The target is a thiamine-binding protein domain-containing protein from Terriglobia; the sequence shown may be one domain of it.

Target sequence: MVLELTIIPRGRDLSISSDIAGLVKIIEASGLDYRMTAFGTLVEGTWDQLMSLAKECHFEVRKKSERVLTMMRLDDYGERTGEIEGAVSRVEQKLGRAVKK

The starting design is a minibinder of 76 residues.

Starting design: SELANAIMSFGQYATWFTAISQSSAQDLEDAYRRGGEGALEEMRRIVRQNRRERRQLLRHMEEDLREIARLLEEMS

Structure prediction before any mutation:
């Protein structure tokens, strides 16, 4: 399954580049396949792997911020793997509507 | 590539803008429903915080658009 993960530090200087660098290190250490997109970070894994990773990432950001907004979207294709490229395309199609606000 | 990274950054800030706006709307509704002493001041703080965050995000998005434009000029 694929997780789209977005973690936003509330009440702090909002800079994606510094926060993402720290989170990418955590995600790479997990050994899971991942890709950064305009909508977040896509990670492929099992339910338990993805929930454990999301928790670790959330609380890493929480060390620096009083409030953290974490958004998670799970796309469960059953037993399939290697869906990162396909999932990115599907997410991009969906979020085209959000960009038009 | 630098261009792809700038486009991605712009999209990610747009995503944050939407998420923060929705979160602030929920905070305001919750504060209004709770009511009581200090509810109006709490709502004022939520508005001020949201305006500060939105201003930062719009600045980042403008910076990304300028970078995209600069990179496109270099490709011509």
């Amino acid at each position: 399954m694929v997780l789209e993960l977005t973690i936003i530090p509330r009440g702090r200087d909002l800079s994606i580049s510094s926060d993402i660098a720290g989170l990418v290190k955590i995600i790479e250490a997990s050994g899971l396949d991942y890709r950064m997109t305009a909508f977040g970070t896509l990670v492929e894994g099992t339910w338990d792997q993805l929930m454990s990773l999301a928790k670790e990432c959330h609380f890493e950001v929480r060390k620096k911020s009083e409030r953290v907004l974490t958004m998670m979207r799970l796309d469960d294709y059953g037993e399939r793997t290697g869906e990162i490229e396909g999932a990115v395309s599907r997410v991009e199609q969906k979020l085209g509507r959000a960009v038009k606000k | 590539s630098e261009l792809a990274n700038a486009i991605m950054s712009f999209g990610q800030y747009a995503t944050w803008f939407t998420a923060i706006s929705q979160s602030s709307a929920q905070d305001l509704e919750d504060a209004y429903r709770r009511g009581g002493e200090g509810a109006l001041e709490e709502m004022r703080r939520i508005v001020r915080q949201n305006r500060r965050e939105r201003r930062q995000l719009l600045r980042h998005m403008e910076e990304d658009l300028r970078e995209i434009a600069r990179l496109l000029e270099e490709m011509s």

All structures and outcomes here are computed, not measured: each gain, loss or null result is a computational prediction.

Two binder helices meet the target. On helix 1, Trp16 lies at the center of a mostly nonpolar patch, against the target's Ile8, Pro9, Leu14, Ser15 and Ile16. Ile20 sits nearby on Ile8, Arg10 and Leu14, while Met8, Gln12, Tyr13 and Thr15 reach the target's 36–38 stretch and Ile16. Further along, Ala19 touches the target's Met71, and Ser23, Ser24 and Asp27 face two basic residues, Arg10 and Arg67. Helix 2 adds Glu53, Gln56, Leu57 and His60, all around the target's loop at Gly11 to Leu14. The site is therefore greasy in the middle and positively charged along one side.

## Mutant 1: positions 12, 24 and 53

The mutations are Gln12 to Ile, Ser24 to Asp and Glu53 to Asp. Gln12 hydrogen-bonds through its side chain to the backbone of the target's Thr37, pairs backbone to backbone with Ala38, and also rests against Ala38. Ser24 hydrogen-bonds to the target's Arg10. Glu53 forms a salt bridge with Arg10, touches Leu14 and hydrogen-bonds to the backbone of Gly11.

This mutant is more likely to bind, by the model, and becomes the best design so far. Ile12 now lies against the target's Ile16 and Ala38, Asp24 forms a salt bridge with Arg10, and Asp53 keeps both its salt bridge and its Leu14 contact. A likely reason is that nonpolar and acidic side chains suit a surface that is greasy in one place and basic in another. The three mutations arrive together, so none can be credited alone.

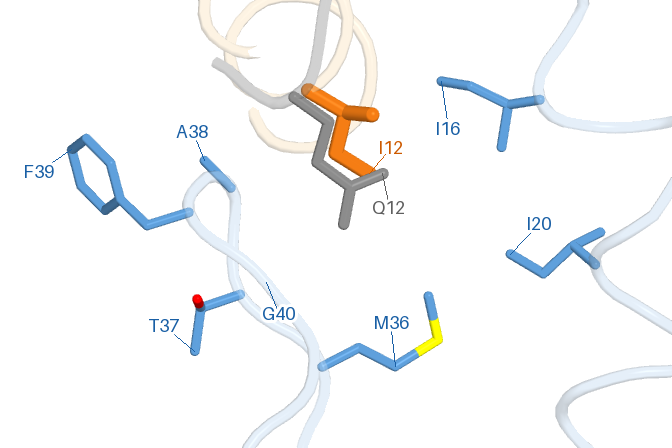
Close-up of Gln12 to Ile, with the old side chain in gray, the new one in orange and target residues, including Ile16, Thr37 and Ala38, in blue. Dashes in these pictures mark polar contacts in a single prediction; some don't hold up in repeat predictions, and the text doesn't count them.

## Mutant 2: positions 19 and 24

Here Ala19 becomes Tyr and Asp24 becomes Glu. Ala19 is a small residue on helix 1 that touches the target's Met71; Asp24 holds the salt bridge with Arg10.

The pair is predicted to be strongly damaging, and the best design so far stands. Tyr19 keeps the target's Met71 and adds Thr6 and Ile8, but Glu24 has no lasting partner on the target. Tyr13 also loses its hydrogen bond to the backbone of Ile16. The lost charge pairing probably hurts, though the bulk of Tyr19 may matter too, and this mutant cannot separate them.

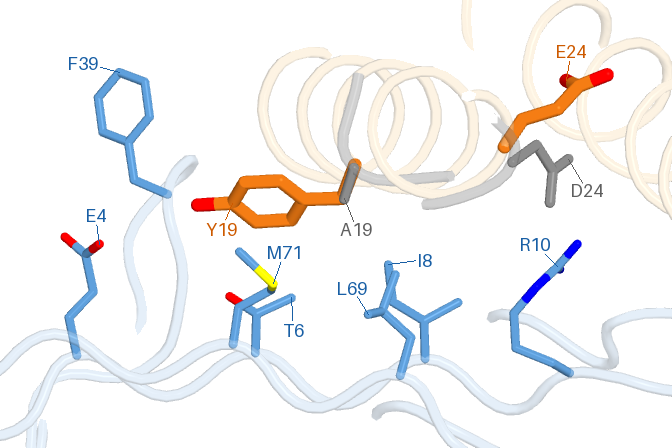
Close-up of Ala19 to Tyr and Asp24 to Glu, with target residues including Ile8, Arg10 and Met71.

## Mutant 3: positions 20, 53 and 56

Three mutations are made: Ile20 to Glu, Asp53 to Glu and Gln56 to Val. Ile20 sits on the target's Ile8, Arg10 and Leu14. Asp53 pairs with Arg10 and touches Leu14. Gln56 lies against the target's Asp13 and hydrogen-bonds to the backbone of Leu14.

Binding is predicted to be severely impaired, so the best design so far is kept. The model no longer places this binder reliably on the target, and its new contacts cannot be read. One plausible contributor is the charge that Glu20 brings to a spot lined by Ile8 and Leu14, but the other two mutations may share the blame.

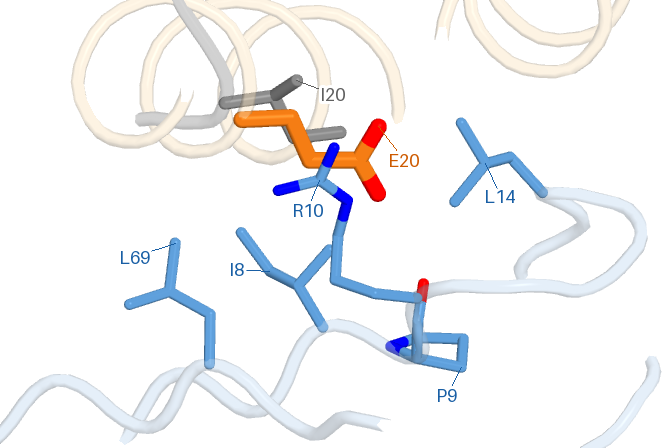
Close-up of Ile20 to Glu, with the variant laid onto the earlier design's pose, near target residues including Ile8, Arg10 and Leu14.

## Mutant 4: position 20

Now Ile20 changes alone, to Phe. The starting point is the same: Ile20 against the target's Ile8, Arg10 and Leu14.

The modelled interaction gets much weaker, and the best design so far does not change. Yet Phe20 touches the same three target residues. The contact list does not explain the drop; a larger, aromatic side chain may simply fit less well here. Because this is a single mutation, the result belongs to position 20.

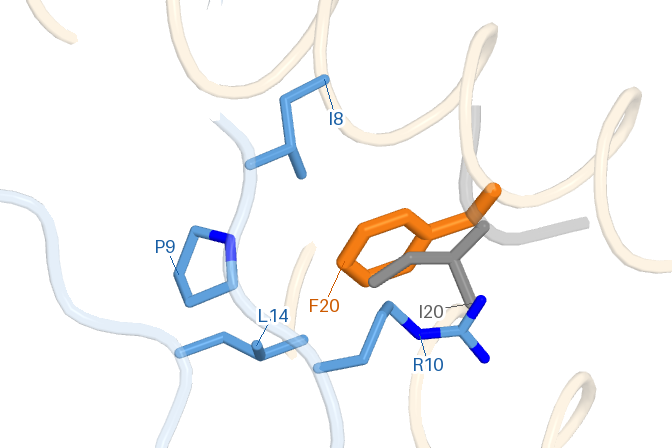
Close-up of Ile20 to Phe, with the target's Ile8, Pro9, Arg10 and Leu14.

## Mutant 5: positions 27 and 57

Asp27 becomes Phe and Leu57 becomes Ile. Asp27, on helix 1, forms a salt bridge with the target's Arg67. Leu57, on helix 2, rests on Leu14.

The pair is predicted to be tolerated: it is neither clearly better nor clearly worse, and it is not carried forward. Phe27 only grazes Arg67, while Ile57 keeps the contact with Leu14. Meanwhile the binder's Asp24 forms a salt bridge with Arg67 and Gln49 hydrogen-bonds to it. These new partners may make up for the loss of Asp27's charge.

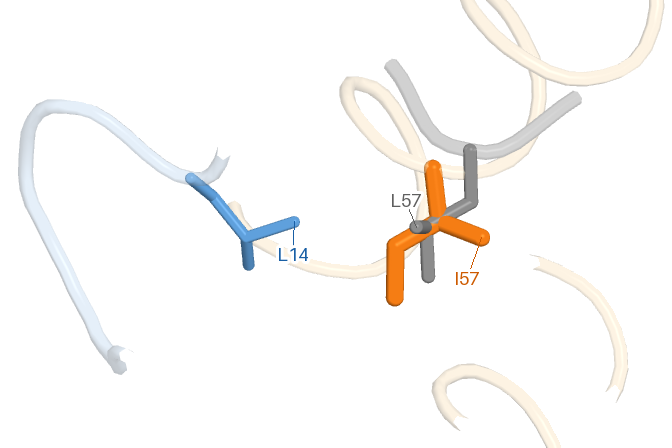
Close-up of Leu57 to Ile beside the target's Leu14.

## Mutant 6: positions 53 and 56

This mutant carries Asp53 to Ala and Gln56 to Asn. Asp53 supplies the salt bridge with the target's Arg10 and touches Leu14; Gln56 contacts Asp13 and hydrogen-bonds to the backbone of Leu14.

It is less likely to bind, by the model, and is set aside. Asn56 keeps both of Gln56's contacts. Ala53, by contrast, has only a marginal approach to the target's Arg12, and the salt bridge with Arg10 is gone. Losing that negative charge is the likelier cause, although the two mutations are not tested apart. New polar contacts from the binder's Ser23 and Arg52 do not rescue the prediction.

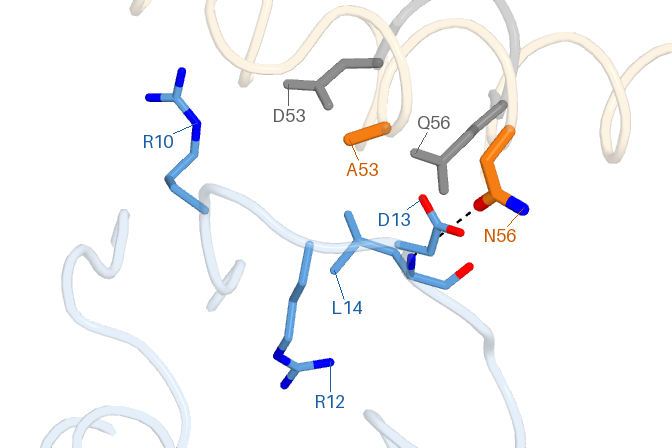
Close-up of Gln56 to Asn and Asp53 to Ala, with the target's Arg10, Arg12, Asp13 and Leu14.

## Mutant 7: position 16

Trp16 is replaced by Gln. This is the helix 1 residue with the broadest contact, covering the target's Ile8, Pro9, Leu14, Ser15 and Ile16.

The mutation is predicted to be highly damaging, and the best design so far remains in place. The model finds no dependable placement for the binder, so there are no new contacts to interpret. The likely reason is that Gln, smaller and polar, cannot replace a large aromatic surface on a mostly nonpolar patch.

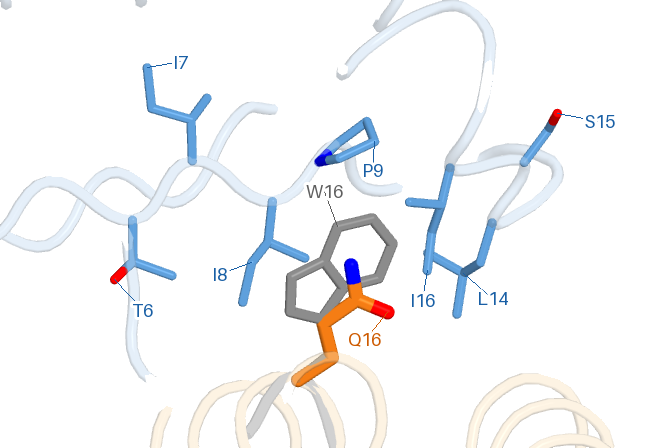
Close-up of Trp16 to Gln, with target residues including Ile8, Pro9, Leu14 and Ile16.

## Mutant 8: positions 12 and 13

Ile12 becomes Thr and Tyr13 becomes Gln. Ile12 rests on the target's Ile16 and Ala38. Its neighbor Tyr13 touches Ser15 and Ile16 and hydrogen-bonds through its side chain to the backbone of Ile16.

Predicted binding falls sharply, and neither mutation is kept. Thr12 retains Ile16 but not Ala38; Gln13 retains Ile16 but loses Ser15 and the hydrogen bond. Contacts made by the binder's Met8, Trp16 and Ile20 thin out as well. Both replacements offer less nonpolar surface, which may explain the loss, but their shares are unknown.

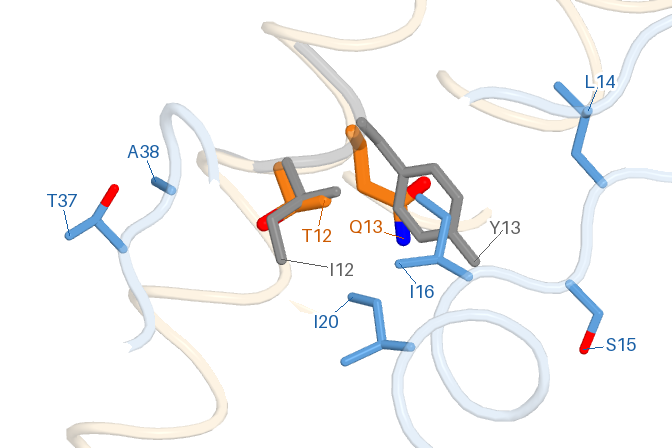
Close-up of Ile12 to Thr and Tyr13 to Gln, with target residues including Ser15, Ile16 and Ala38.

## Mutant 9: positions 9 and 13

The mutations are Ser9 to Thr and Tyr13 to Trp. Ser9 comes only marginally close to the target's Ile16, whereas Tyr13 touches Ser15 and Ile16 and hydrogen-bonds to the backbone of Ile16.

The pair is predicted to impair binding, and the best design so far holds. Thr9 now touches Ile16, and Trp13 spreads over Leu14, Ser15 and Ile16. What disappears is the hydrogen bond to the backbone of Ile16, along with some contacts from Met8, Trp16 and Ile20. Aromatic surface alone apparently does not replace what Tyr13 provides, though Thr9 may play a part.

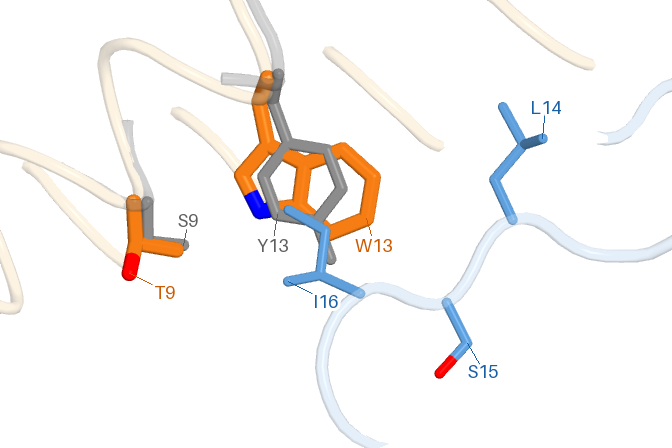
Close-up of Tyr13 to Trp and Ser9 to Thr, with the target's Leu14, Ser15 and Ile16.

## Mutant 10: position 57

Leu57 changes to Phe, with no other mutation. Leu57 rests on the target's Leu14.

By the model, this mutant is far less likely to bind, so Leu57 stays. Phe57 still touches Leu14, but Tyr13 loses its hydrogen bond to the backbone of Ile16, Trp16 loses Ser15 and Ile20 loses Leu14. The larger ring may disturb the neighboring contacts.

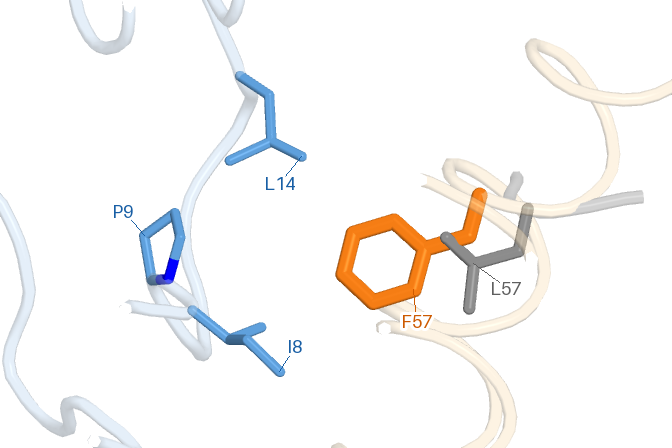
Close-up of Leu57 to Phe, with the target's Ile8, Pro9 and Leu14.

## Mutant 11: positions 15 and 19

Thr15 becomes Ile and Ala19 becomes Trp. Thr15 hydrogen-bonds through its side chain to the backbone of the target's Ala38, and Ala19 touches Met71.

The result is essentially neutral, and the best design so far is unchanged. Ile15 gives up the hydrogen bond and lies against the target's Phe39, while Trp19 covers Ile8 and Met71. Extra nonpolar contact may offset the lost polar one. Any benefit or cost of either mutation alone stays hidden.

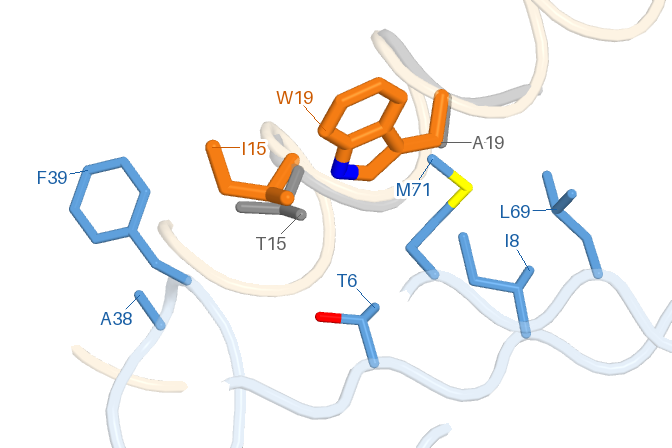
Close-up of Ala19 to Trp and Thr15 to Ile, with target residues including Ile8, Phe39 and Met71.

## Mutant 12: position 27

Asp27 is mutated to Leu, on its own. Asp27 forms a salt bridge with the target's Arg67.

The mutation is predicted to be advantageous, and this mutant becomes the best design so far. Leu27 itself has little to do with Arg67. Instead Asp24 now bridges to Arg67, Gln49 hydrogen-bonds to it, and Ser23 touches Leu69; Ile20 loses Leu14. Asp24 probably covers for the missing charge, but it did the same beside Phe27, so the contacts do not show why Leu gains.

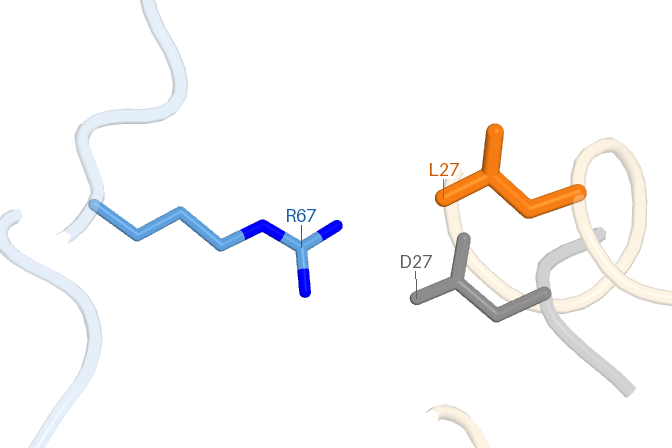
Close-up of Asp27 to Leu beside the target's Arg67.

## Mutant 13: positions 27 and 52

Leu27 becomes Ala and Arg52 becomes Val. Both old residues lie at the margin of the interface, Leu27 near the target's Arg67 and Arg52 near Arg12.

This pair is predicted to make little difference, and it is not adopted. Neither Ala27 nor Val52 has a stable contact with the target. Gln49 loses its contacts with Arg67, and Gln56 loses a hydrogen bond to the backbone of Gly11. Since the replaced side chains did little, a small effect is reasonable, but why the other losses cost nothing visible is unclear.

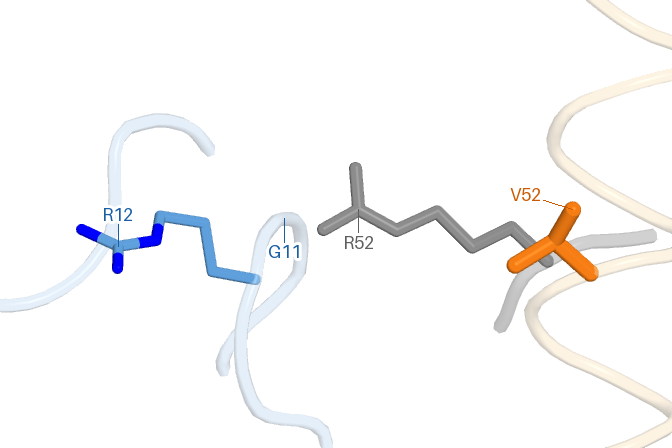
Close-up of Arg52 to Val, with the target's Gly11 and Arg12.

## Mutant 14: positions 49 and 50

On helix 2, Gln49 becomes Asp and Asn50 becomes Tyr. Gln49 hydrogen-bonds to the target's Arg67 and lies against it; Asn50 only skirts Arg10.

The modelled interaction gets stronger, giving a new best design so far. The new side chains make few direct contacts: Asp49 comes near Arg10 and Arg67, and Tyr50 stays at the fringe of Arg10. Nearby, Arg52 now touches Gly11, and Asp53 hydrogen-bonds to that residue's backbone. A negative charge near two arginines may help, but Tyr50's share cannot be separated.

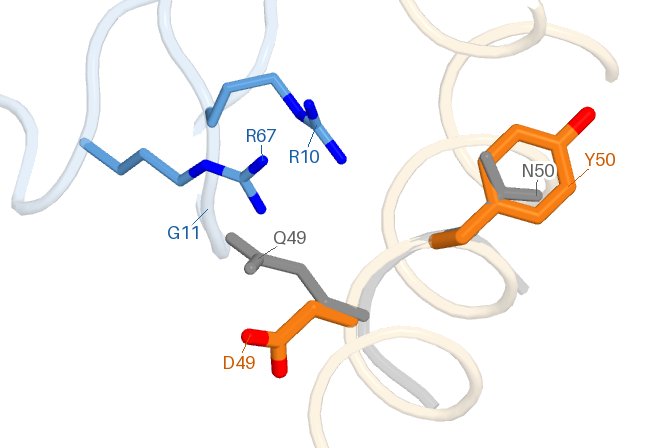
Close-up of Gln49 to Asp and Asn50 to Tyr, with the target's Arg10, Gly11 and Arg67.

## Mutant 15: positions 23 and 57

Ser23 becomes Trp and Leu57 becomes Ile. Ser23 approaches the target's Leu69 without much contact; Leu57 rests on Leu14.

The pair is predicted to improve binding and is carried forward as the best design so far. Trp23 now lies firmly against Leu69, and Ile57 keeps Leu14. The added aromatic surface against a nonpolar residue is a likely source of the gain, although the mutations were not separated.

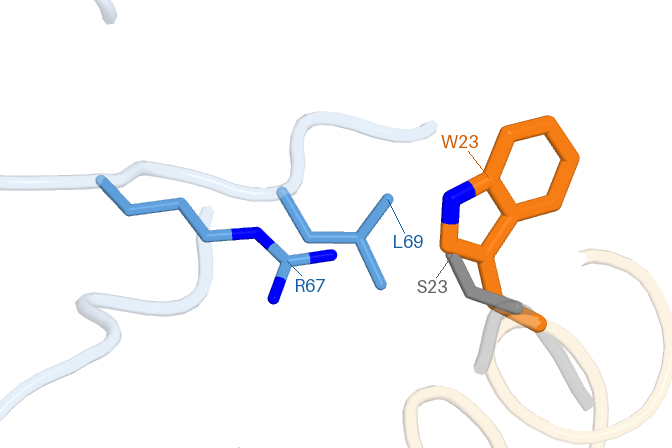
Close-up of Ser23 to Trp, with the target's Arg67 and Leu69.

## Mutant 16: position 12

Ile12 alone is mutated to Tyr. Ile12 touches the target's Ile16 and Ala38.

Tyr is predicted to be damaging here, and Ile12 is retained. The new side chain touches Ile16, Thr37 and Ala38, one residue more than before, while Tyr13 loses Ser15. Contact number does not account for the result; the bulkier, more polar side chain may suit this spot less well.

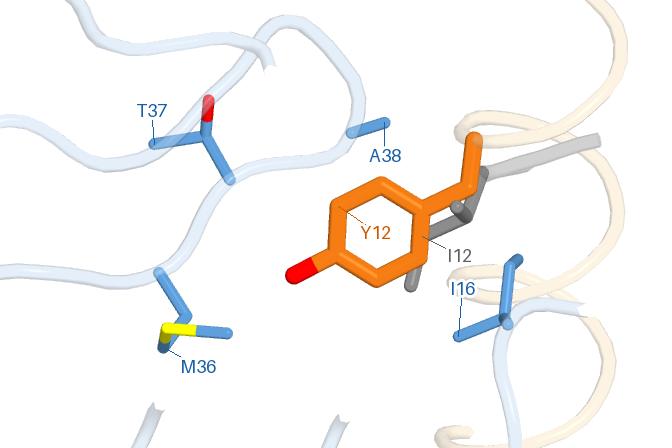
Close-up of Ile12 to Tyr, with the target's Ile16, Met36, Thr37 and Ala38.

## Mutant 17: positions 52 and 53

Arg52 becomes Asn and Asp53 becomes Glu. Arg52 touches the target's Gly11 and forms a salt bridge with Glu66. Asp53 pairs with Arg10, touches Leu14 and hydrogen-bonds to the backbone of Gly11.

The mutant is less likely to bind, by the model, and the best design so far is unchanged. Glu53 keeps all of Asp53's contacts and lies against Gly11 as well. Asn52 merely approaches Gly11 and Arg12, and being uncharged it cannot form the salt bridge with Glu66. That loss is the more visible candidate, but the two mutations come together.

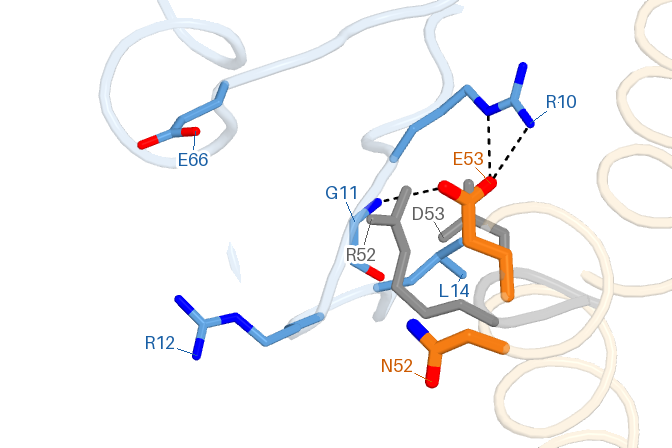
Close-up of Asp53 to Glu and Arg52 to Asn, with the target's Arg10, Gly11, Arg12, Leu14 and Glu66.

## The overall best design

The best design overall is mutant 15, which is predicted to bind far better than the starting design.

Final design: SELANAIMSFGIYATWFTAISQWDAQLLEDAYRRGGEGALEEMRRIVRDYRRDRRQILRHMEEDLREIARLLEEMS

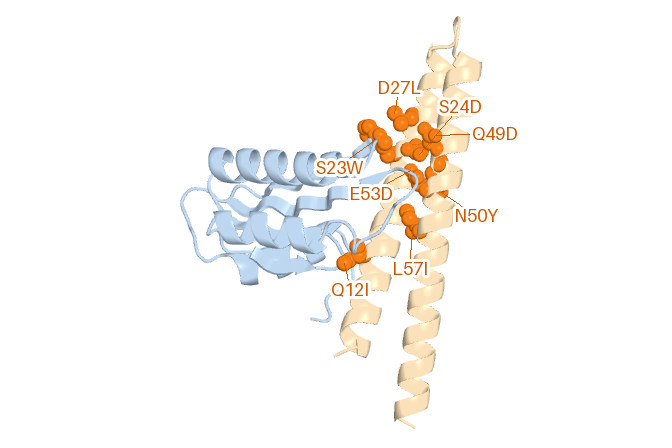
The whole final complex, with the target in pale blue, the binder in pale orange and the side chains that differ from the start as orange spheres.

## What this target wants from a binder

The predictions favor a nonpolar core on helix 1. Trp16 should stay a large aromatic over the target's Ile8, Pro9, Leu14 and Ile16, since Gln is strongly disfavored there. Position 20 prefers Ile: Phe alone is much worse, and Glu fails in company with other mutations. Position 12 also favors Ile over Tyr, with Thr doubtful because it was tried only in a pair. Tyr13 combines an aromatic ring with a hydrogen bond to the backbone of Ile16, and neither paired replacement matches it.

Around the target's Arg10 and Arg67, the predictions favor acidic side chains. Asp24 can serve both arginines, and Asp53 serves Arg10. Replacing Asp with Glu at either position was tried only in losing combinations, so a preference for Asp is suggested, not proven. Asp49 may add to this, while position 27 does not need a charge and does better with Leu than with Asp. Arg52 can pair with the target's Glu66, yet losing Arg there was tolerated in an earlier background, so its value may depend on its surroundings.

At the edges, Trp23 probably helps by covering Leu69. Position 57 accepts Leu or Ile against Leu14 but not Phe. Position 19 is less clear: Trp is tolerated beside Ile15, whereas Tyr appears in a mutant that fails badly. Gln56 is best kept, with its hydrogen bonds to the loop backbone, though its replacements were never tested alone.

The broader lesson is to match greasy with greasy and acid with arginine, to avoid polar or oversized side chains in the core, and not to judge a mutation by its contacts alone. Several mutants here keep or even gain contacts and are still predicted to bind less well.